Student: The target is a phosphate ABC transporter substrate-binding protein from Alteromonadaceae.

Target sequence: MFLIALVGVGVSVQAQESTPSNPDSLVVVVSTKNAIDTLDKKQLIDIFMGRFKSFPNGDFVTPIDYFAGSPQRKEFYELLVGKSERKINAYWSRLLFSGRATPPEKASSVPDIIQMMREDVNVLAYINASKVTKEMKIVYRFE

Starting nanobody, numbered sequentially along the chain: QVQLQESGGGLVQPGGSLRLSCAASGTSSLIYNSGWYRQAPGKERELVASITSRGRINYAESVEGRFTISRDNVKNTLYLQMNSLKPEDTAMYYCRDANSGSWGQGTQVTVSS

Co-folded model of the target and the binder:
């Protein structure tokens, strides 16, 4: 009787509660139909910066970006690689000029991201936690 | 039932060309994320090329510049044009609909050395 109440408590729950209470925090998501359940920060950097074309399971990934100037894009790259949006734009300008990589696909809106995920199970996107739908699962939380 | 059927494989000399086709039937659809994989004897299956619903194309480094993926959404057919073939391209080639996870039966490509 006694341990049951405290087991649920404490340990796991406290760690979760202290970190992700902000509903506007950015999270990284895939479709619930995607076999990948988690990614680490290095994997995200390699994918979003164009170094890897694939998920760890070998499937090609479709990384999604917001248009330049969006608050989400600015925040995402600051969290991911500690770079301003201007430096990210310059990075991609150099890679596109050399032909060595393709930047993430641009989404026009949150509804567009949702539609892209329905069309392509390998979409990898970032979104505010408050916008996560039942068709998404979170593969990475910043922090 | 749901099938993906590859065709166009065969025996070819180094430097030659082949065009693979994959036809989808039933509820399978190649208009979403779809691609070509290959498996050489004794090796794991590897991704060769893919194309997304929005037309984003990716190639494995080993085939870039030599292979071209394309898709006809009306015919629900995926293609792989393979030019400048090398003995290392010898493998069973498979079509895949990534959204359903469906695989074709495969078509053999053999590049004689």
């Amino acid at each position: 009787m006694f341990l049951i109440a405290l087991v649920g408590v404490g340990v796991s729950v406290q760690a979760q509660e202290s970190t992700p209470s902000n509903p506007d925090s950015l999270v990284v998501v895939v479709s619930t139909k995607n076999a990948i359940d988690t990614l680490d920060k290095k994997q995200l950097i390699d994918i979003f910066m164009g170094r890897f074309k694939s998920f760890p399971n070998g499937d090609f990934v479709t990384p999604i970006d917001y248009f330049a100037g969006s608050p989400q894009r600015k925040e995402f790259y600051e969290l991911l690689v500690g770079k301003s949006e201007r430096k990210i734009n310059a990075y991609w300008s150099r890679l596109l000029f050399s032909g060595r990589a393709t930047p993430p696909e641009k989404a026009s809106s949150v509804p567009d991201i949702i539609q892209m995920m329905r069309e392509d199970v390998n979409v990898l996107a970032y979104i505010n936690a408050s916008k996560v739908t039942k068709e998404m699962k979170i593969v990475y939380r910043f922090e | 039932q749901v099938q993906l059927q590859e065709s166009g494989g065969g025996l070819v000399q180094p430097g030659g060309s082949l065009r693979l086709s994959c036809a989808a039937s039933g509820t399978s659809s190649l208009i979403y994320n779809s691609g070509w994989y290959r498996q050489a004897p004794g090796k794991e299956r590897e991704l060769v090329a893919s194309i997304t619903s929005r037309g984003r194309i990716n190639y494995a480094e080993s085939v870039e510049g030599r292979f071209t993926i394309s898709r006809d959404n009306v015919k629900n057919t995926l293609y792989l044009q393979m030019n400048s073939l090398k003995p290392e391209d010898t493998a069973m080639y498979y079509c895949r609909d990534a959204n359903s996870g469906s695989w074709g039966q495969g078509t053999q490509v053999t590049v004689s050395s």

Tutor: All the structures and binding effects here come from computational prediction, not from laboratory measurement.

Student: Does pairing p.Tyr32Arg with p.Arg56Glu in the binder help or hurt?

Tutor: It hurts badly, the prediction says. In the starting design, Tyr32 in CDR1 rests against target Glu119, and Arg56 in CDR2 hydrogen-bonds to the backbone of target Thr102 and Pro103. The variant has no reliable placement. Glutamate cannot donate hydrogen bonds as arginine does, which may matter, but the two substitutions cannot be judged separately.

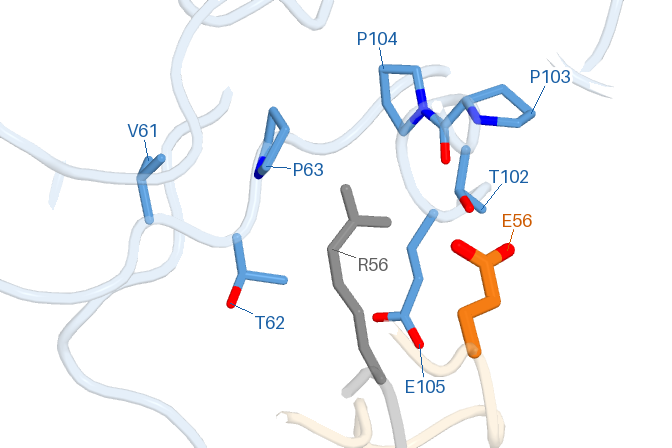
The binder's p.Arg56Glu near target Thr102, Pro103 and Glu105, with the old side chain gray, the new one orange and target residues blue. These views use one predicted model apiece and draw its polar contacts as dashes; the text goes by what most predictions agree on, which may be fewer bonds.

Student: Does p.Arg56Tyr alone hurt binding?

Tutor: Yes, predicted binding is worse. Arginine's backbone hydrogen bonds and its packing on target Thr102 give way to an uncertain pose. Perhaps a long, rigid phenol cannot present its hydroxyl where this loop needs a donor. The starting design remains the incumbent, our best so far.

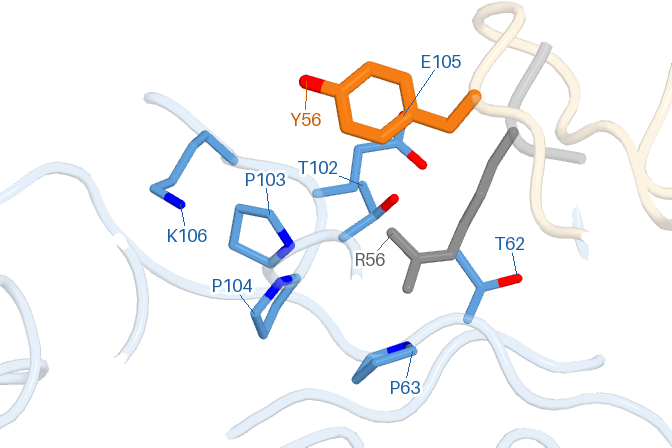
The binder's p.Arg56Tyr beside target Thr102, Pro103 and Glu105.

Student: Does a variant with p.Arg54Gln and p.Asn99Asp hold the target more tightly?

Tutor: Seemingly not; its predicted grip loosens sharply. Binder Arg54 in CDR2 forms salt bridges with target Asp112 and Glu119, while Asn99 in CDR3 hydrogen-bonds to the backbone of target Glu119 and Val121. No dependable pose emerges for the variant. Removing a positive charge and adding a negative one probably suits this acidic patch poorly, though either change could be responsible.

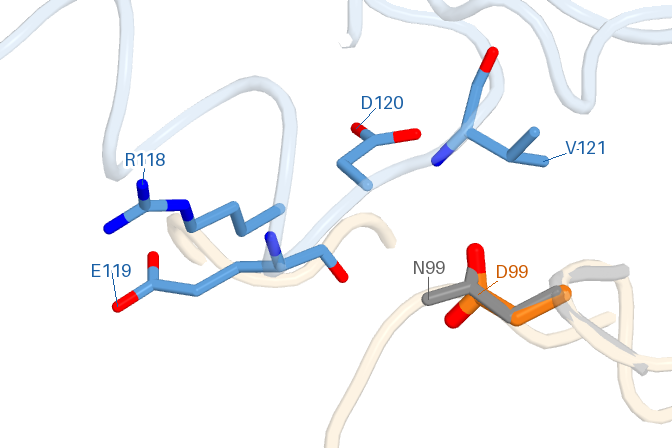
The binder's p.Asn99Asp near target Glu119, Asp120 and Val121, with the variant laid onto the earlier design's pose.

Student: If a design with p.Ser50Ala and p.Asn58Ser were made, would it lose grip?

Tutor: Yes, its grip is expected to loosen. Both original CDR2 residues lie against target Phe60, and the variant cannot be placed with confidence. Each substitution trims a side chain, so together they may leave the aromatic ring less well supported.

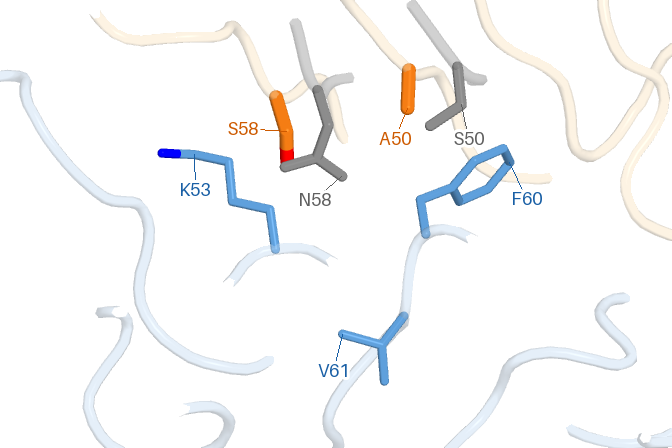
The binder's p.Asn58Ser and p.Ser50Ala around target Lys53, Phe60 and Val61.

Student: Is p.Ser34Ala a gain, a loss or neutral?

Tutor: A predicted gain. Ser34 in CDR1 has no consistent target contact, whereas alanine just grazes target Phe60. Binder Asn33 now packs on that ring too, while Asn58 stops doing so. Dropping a hydroxyl may make a better environment for the nonpolar ring. This design becomes the incumbent.

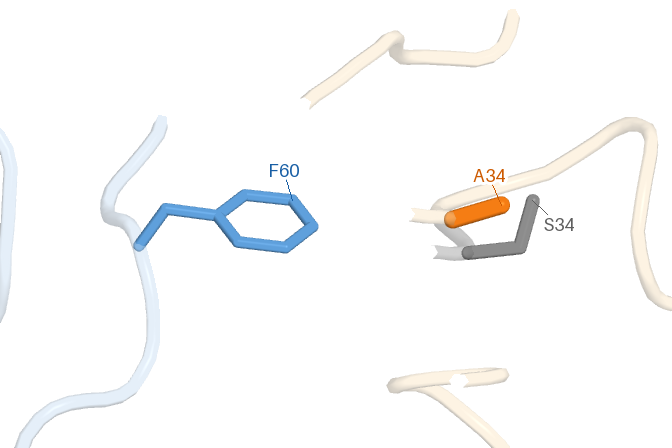
The binder's p.Ser34Ala next to target Phe60.

Student: Would p.Arg54Phe be a step backward?

Tutor: Yes, a long one in the model. Arginine pairs with target Asp112 and Glu119 and lies against Met116, while the phenylalanine variant finds no trustworthy pose. A ring could in principle pack on methionine, but it offers the two carboxylates no charge partner.

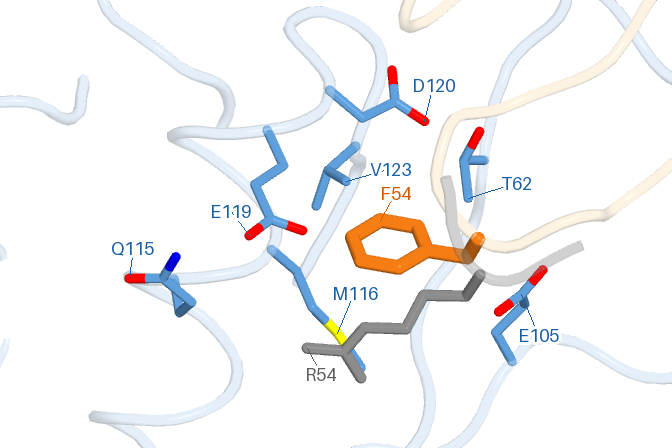
The binder's p.Arg54Phe near target Glu105, Met116 and Glu119.

Student: Do p.Tyr32Lys and p.Gly101Gln together help or hurt?

Tutor: They help, as predicted. Neither old residue has a steady target contact in the incumbent. Lys32 now brushes target Glu119, and Gln101 in CDR3 hydrogen-bonds to the backbone of target Lys33. Elsewhere, binder Glu61 gains a salt bridge with target Arg100, and binder Tyr59 loses its backbone hydrogen bond to target Lys53. Both the complementary charge and glutamine's reach may contribute, but neither is isolated. The pair joins p.Ser34Ala in the new incumbent.

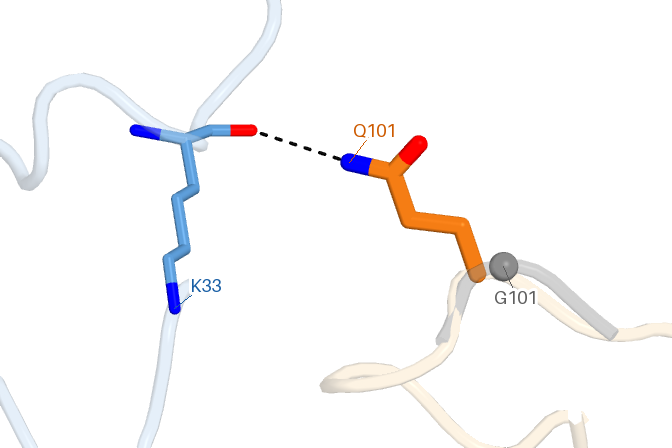
The binder's p.Gly101Gln beside target Lys33.

Student: Does p.Arg56Thr hurt binding?

Tutor: Yes, computed binding falls steeply. In the incumbent, Arg56 packs on target Thr102 and Glu105 and hydrogen-bonds to the Pro103 backbone. Threonine packs on and hydrogen-bonds to Glu105, but loses the other two partners. It is probably too short to reach the loop, and its new bond evidently does not compensate.

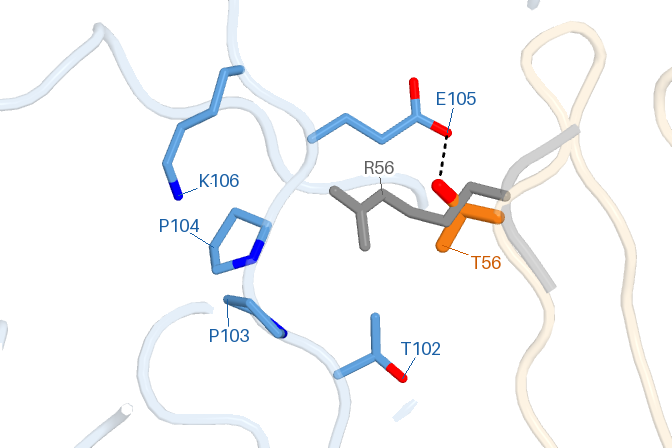
The binder's p.Arg56Thr near target Thr102, Pro103 and Glu105.

Student: Does the p.Ser50Asp variant hold on more tightly?

Tutor: Seemingly not; the modelled grip is far weaker. Serine sits against target Phe60, and with aspartate the pose becomes uncertain. Burying a carboxylate against a nonpolar ring would cost it its surrounding water without supplying a partner, a likely reason for the loss.

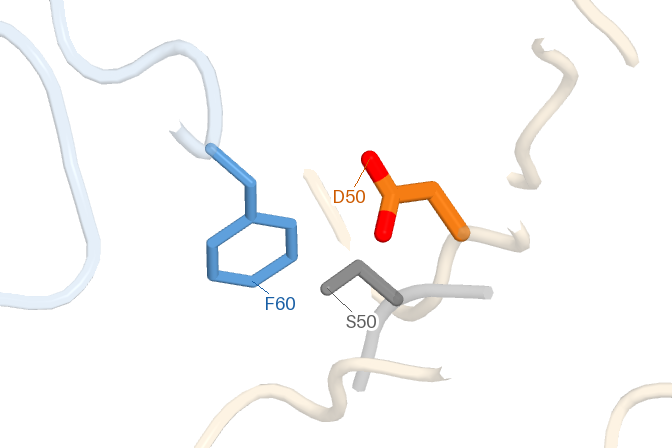
The binder's p.Ser50Asp next to target Phe60.

Student: If p.Leu30Thr were made, would the binder lose grip?

Tutor: No, its predicted grip stays about the same. Neither leucine nor threonine at this CDR1 position keeps up any contact with the target, so a smaller, more polar side chain has little to disturb. The incumbent keeps Leu30.

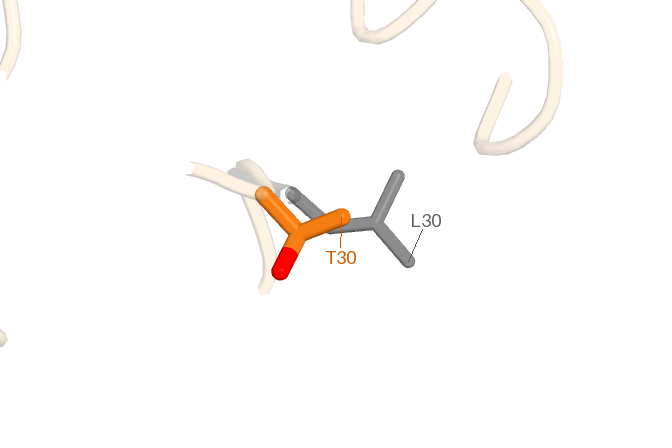
The binder's p.Leu30Thr, with no target residue close enough to be drawn.

Student: How would you label p.Arg54His: gain, loss or neutral?

Tutor: A large predicted loss. Histidine hydrogen-bonds to target Glu119, but both of arginine's salt bridges disappear, as does its packing on target Glu105 and Met116. Binder Tyr37 picks up a contact with target Gly58, which is not enough. Histidine is shorter and mostly uncharged at neutral pH, so, as with phenylalanine, the acidic pair probably misses a positive partner.

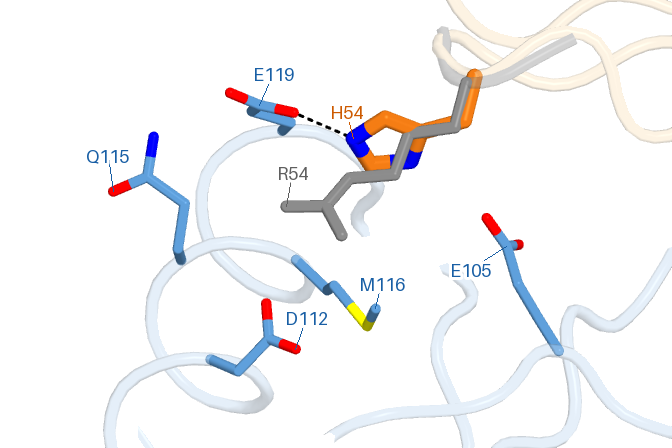
The binder's p.Arg54His among target Asp112, Met116 and Glu119.

Student: Would p.Thr52Ser set this binder back?

Tutor: No, it is a predicted step forward. Threonine in CDR2 packs on target Thr62; serine keeps that contact and adds a hydrogen bond to target Glu105. Losing the methyl group may free the hydroxyl to turn toward the carboxylate. The incumbent now carries Ser52 as well.

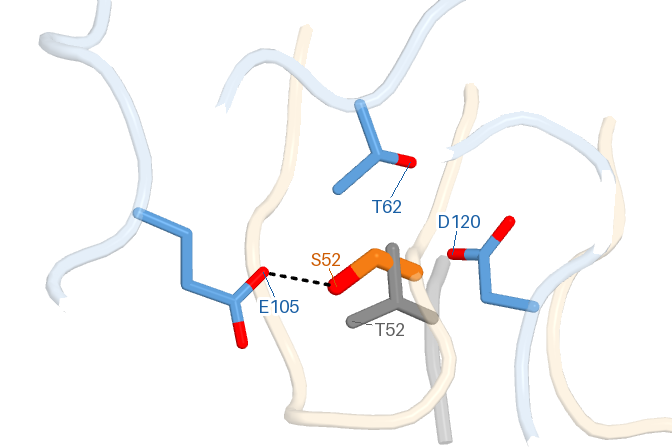
The binder's p.Thr52Ser near target Thr62 and Glu105.

Student: Does p.Ala34Val help or hurt?

Tutor: Neither, by the prediction. Valine touches target Phe60 only lightly, just as alanine does. Binder Ser53 gains packing on target Asp120, while Arg54 loses it on target Glu105. The extra bulk seems to be tolerated without adding much, so Ala34 stays.

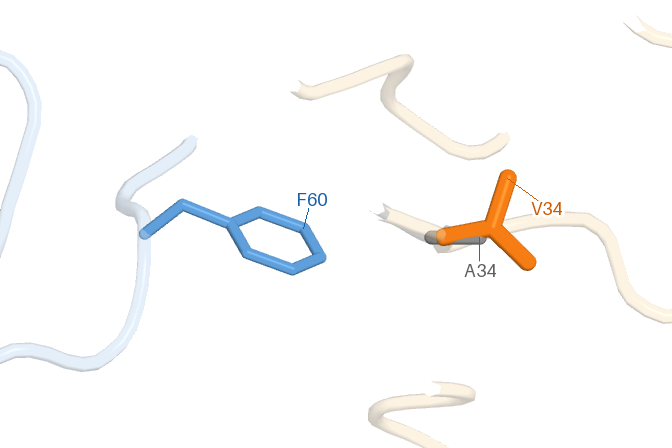
The binder's p.Ala34Val beside target Phe60.

Student: Does p.Arg56His hurt binding?

Tutor: No, it is predicted to help. Histidine keeps the hydrogen bond to the target's Pro103 backbone and the packing on Glu105, while giving up arginine's contacts with Pro63 and Thr102. Binder Ser53 gains hydrogen bonds to target Asp120 through both backbone and side chain, and binder Asn33 switches its hydrogen bond from Asp120 to Asn122. Binder Arg54 and Asn99 lose packing on target Glu105 and Val121, respectively.

Student: Why would histidine differ from tyrosine or threonine there?

Tutor: Plausibly its compact ring places a donor by Pro103, where threonine falls short and tyrosine may fit awkwardly. That is an inference, especially as those were tried on earlier incumbents, and the gain may lie in the neighbors' rearrangement. His56 is carried forward.

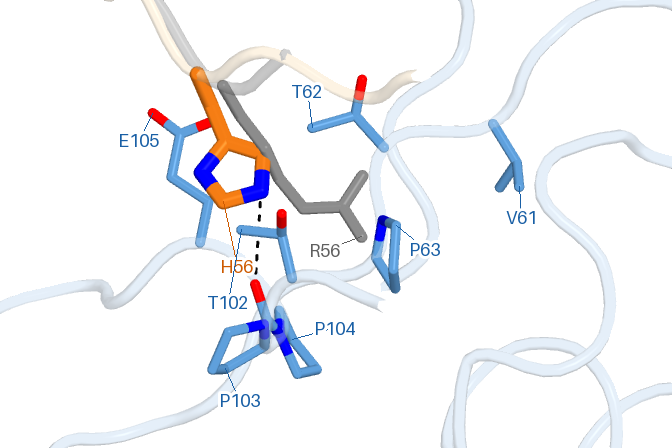
The binder's p.Arg56His near target Thr102, Pro103 and Glu105.

Student: Does the p.Ala98His variant hold the target more tightly?

Tutor: Seemingly not; its computed grip is much looser. Ala98 in CDR3 packs on target Phe60, and the histidine variant has no credible pose. A larger, polar ring probably crowds a space that a methyl group fills well. The incumbent is unchanged.

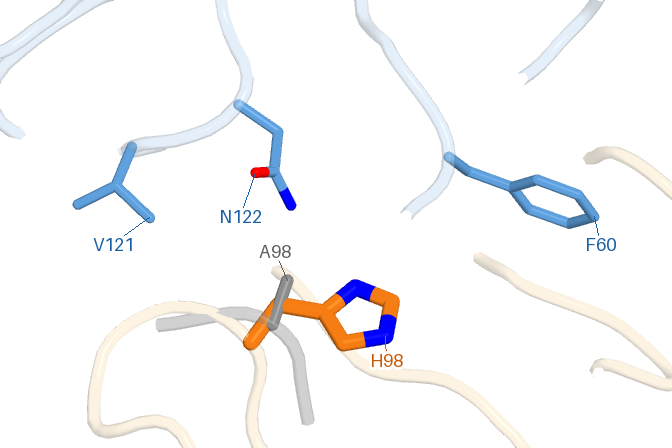
The binder's p.Ala98His near target Phe60, Val121 and Asn122.

Student: Which design is best overall?

Tutor: The one carrying p.Tyr32Lys, p.Ser34Ala, p.Thr52Ser, p.Arg56His and p.Gly101Gln. It is predicted to bind far better than the start, and its interface is modelled with confidence.

Final sequence: QVQLQESGGGLVQPGGSLRLSCAASGTSSLIKNAGWYRQAPGKERELVASISSRGHINYAESVEGRFTISRDNVKNTLYLQMNSLKPEDTAMYYCRDANSQSWGQGTQVTVSS

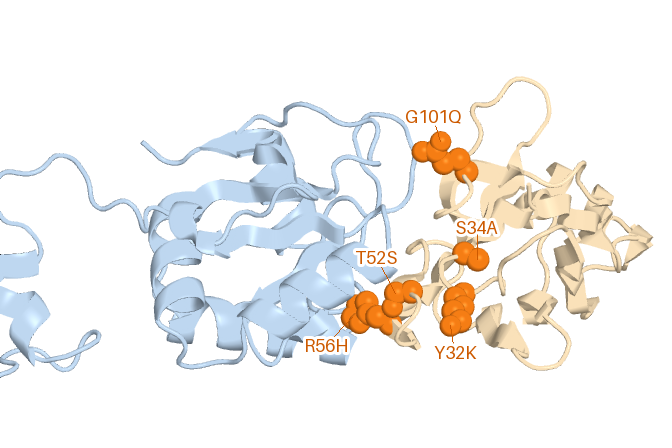
The whole final complex, with the target pale blue, the binder pale orange and side chains that differ from the start as orange spheres.

Student: So what does this target want from a binder?

Tutor: First, the predictions favor a snug, uncharged pocket for target Phe60, lined by binder Asn33, Tyr37, Leu47, Ser50 and Ala98. Keep positions 50 and 98 small, with alanine or valine nearby at 34.

Second, they favor arginine at binder position 54, whose length and charge let it bridge target Asp112 and Glu119 while lying on Met116. Binder Arg96 supplies another salt bridge, to target Asp59, though it was never varied.

Third, they favor well-placed hydrogen-bond donors in the binder: Ser52 for target Glu105, His56 for the Pro103 backbone, Ser53 for Asp120, and Asn99 for the backbone of Glu119 and Val121. Lys32 and Gln101 help as a pair, but neither is among the main contacts of the final model.

The predictions argue against replacing Arg54, putting tyrosine or threonine at 56, or bringing aspartate at 50 or histidine at 98 up against the target's Phe60.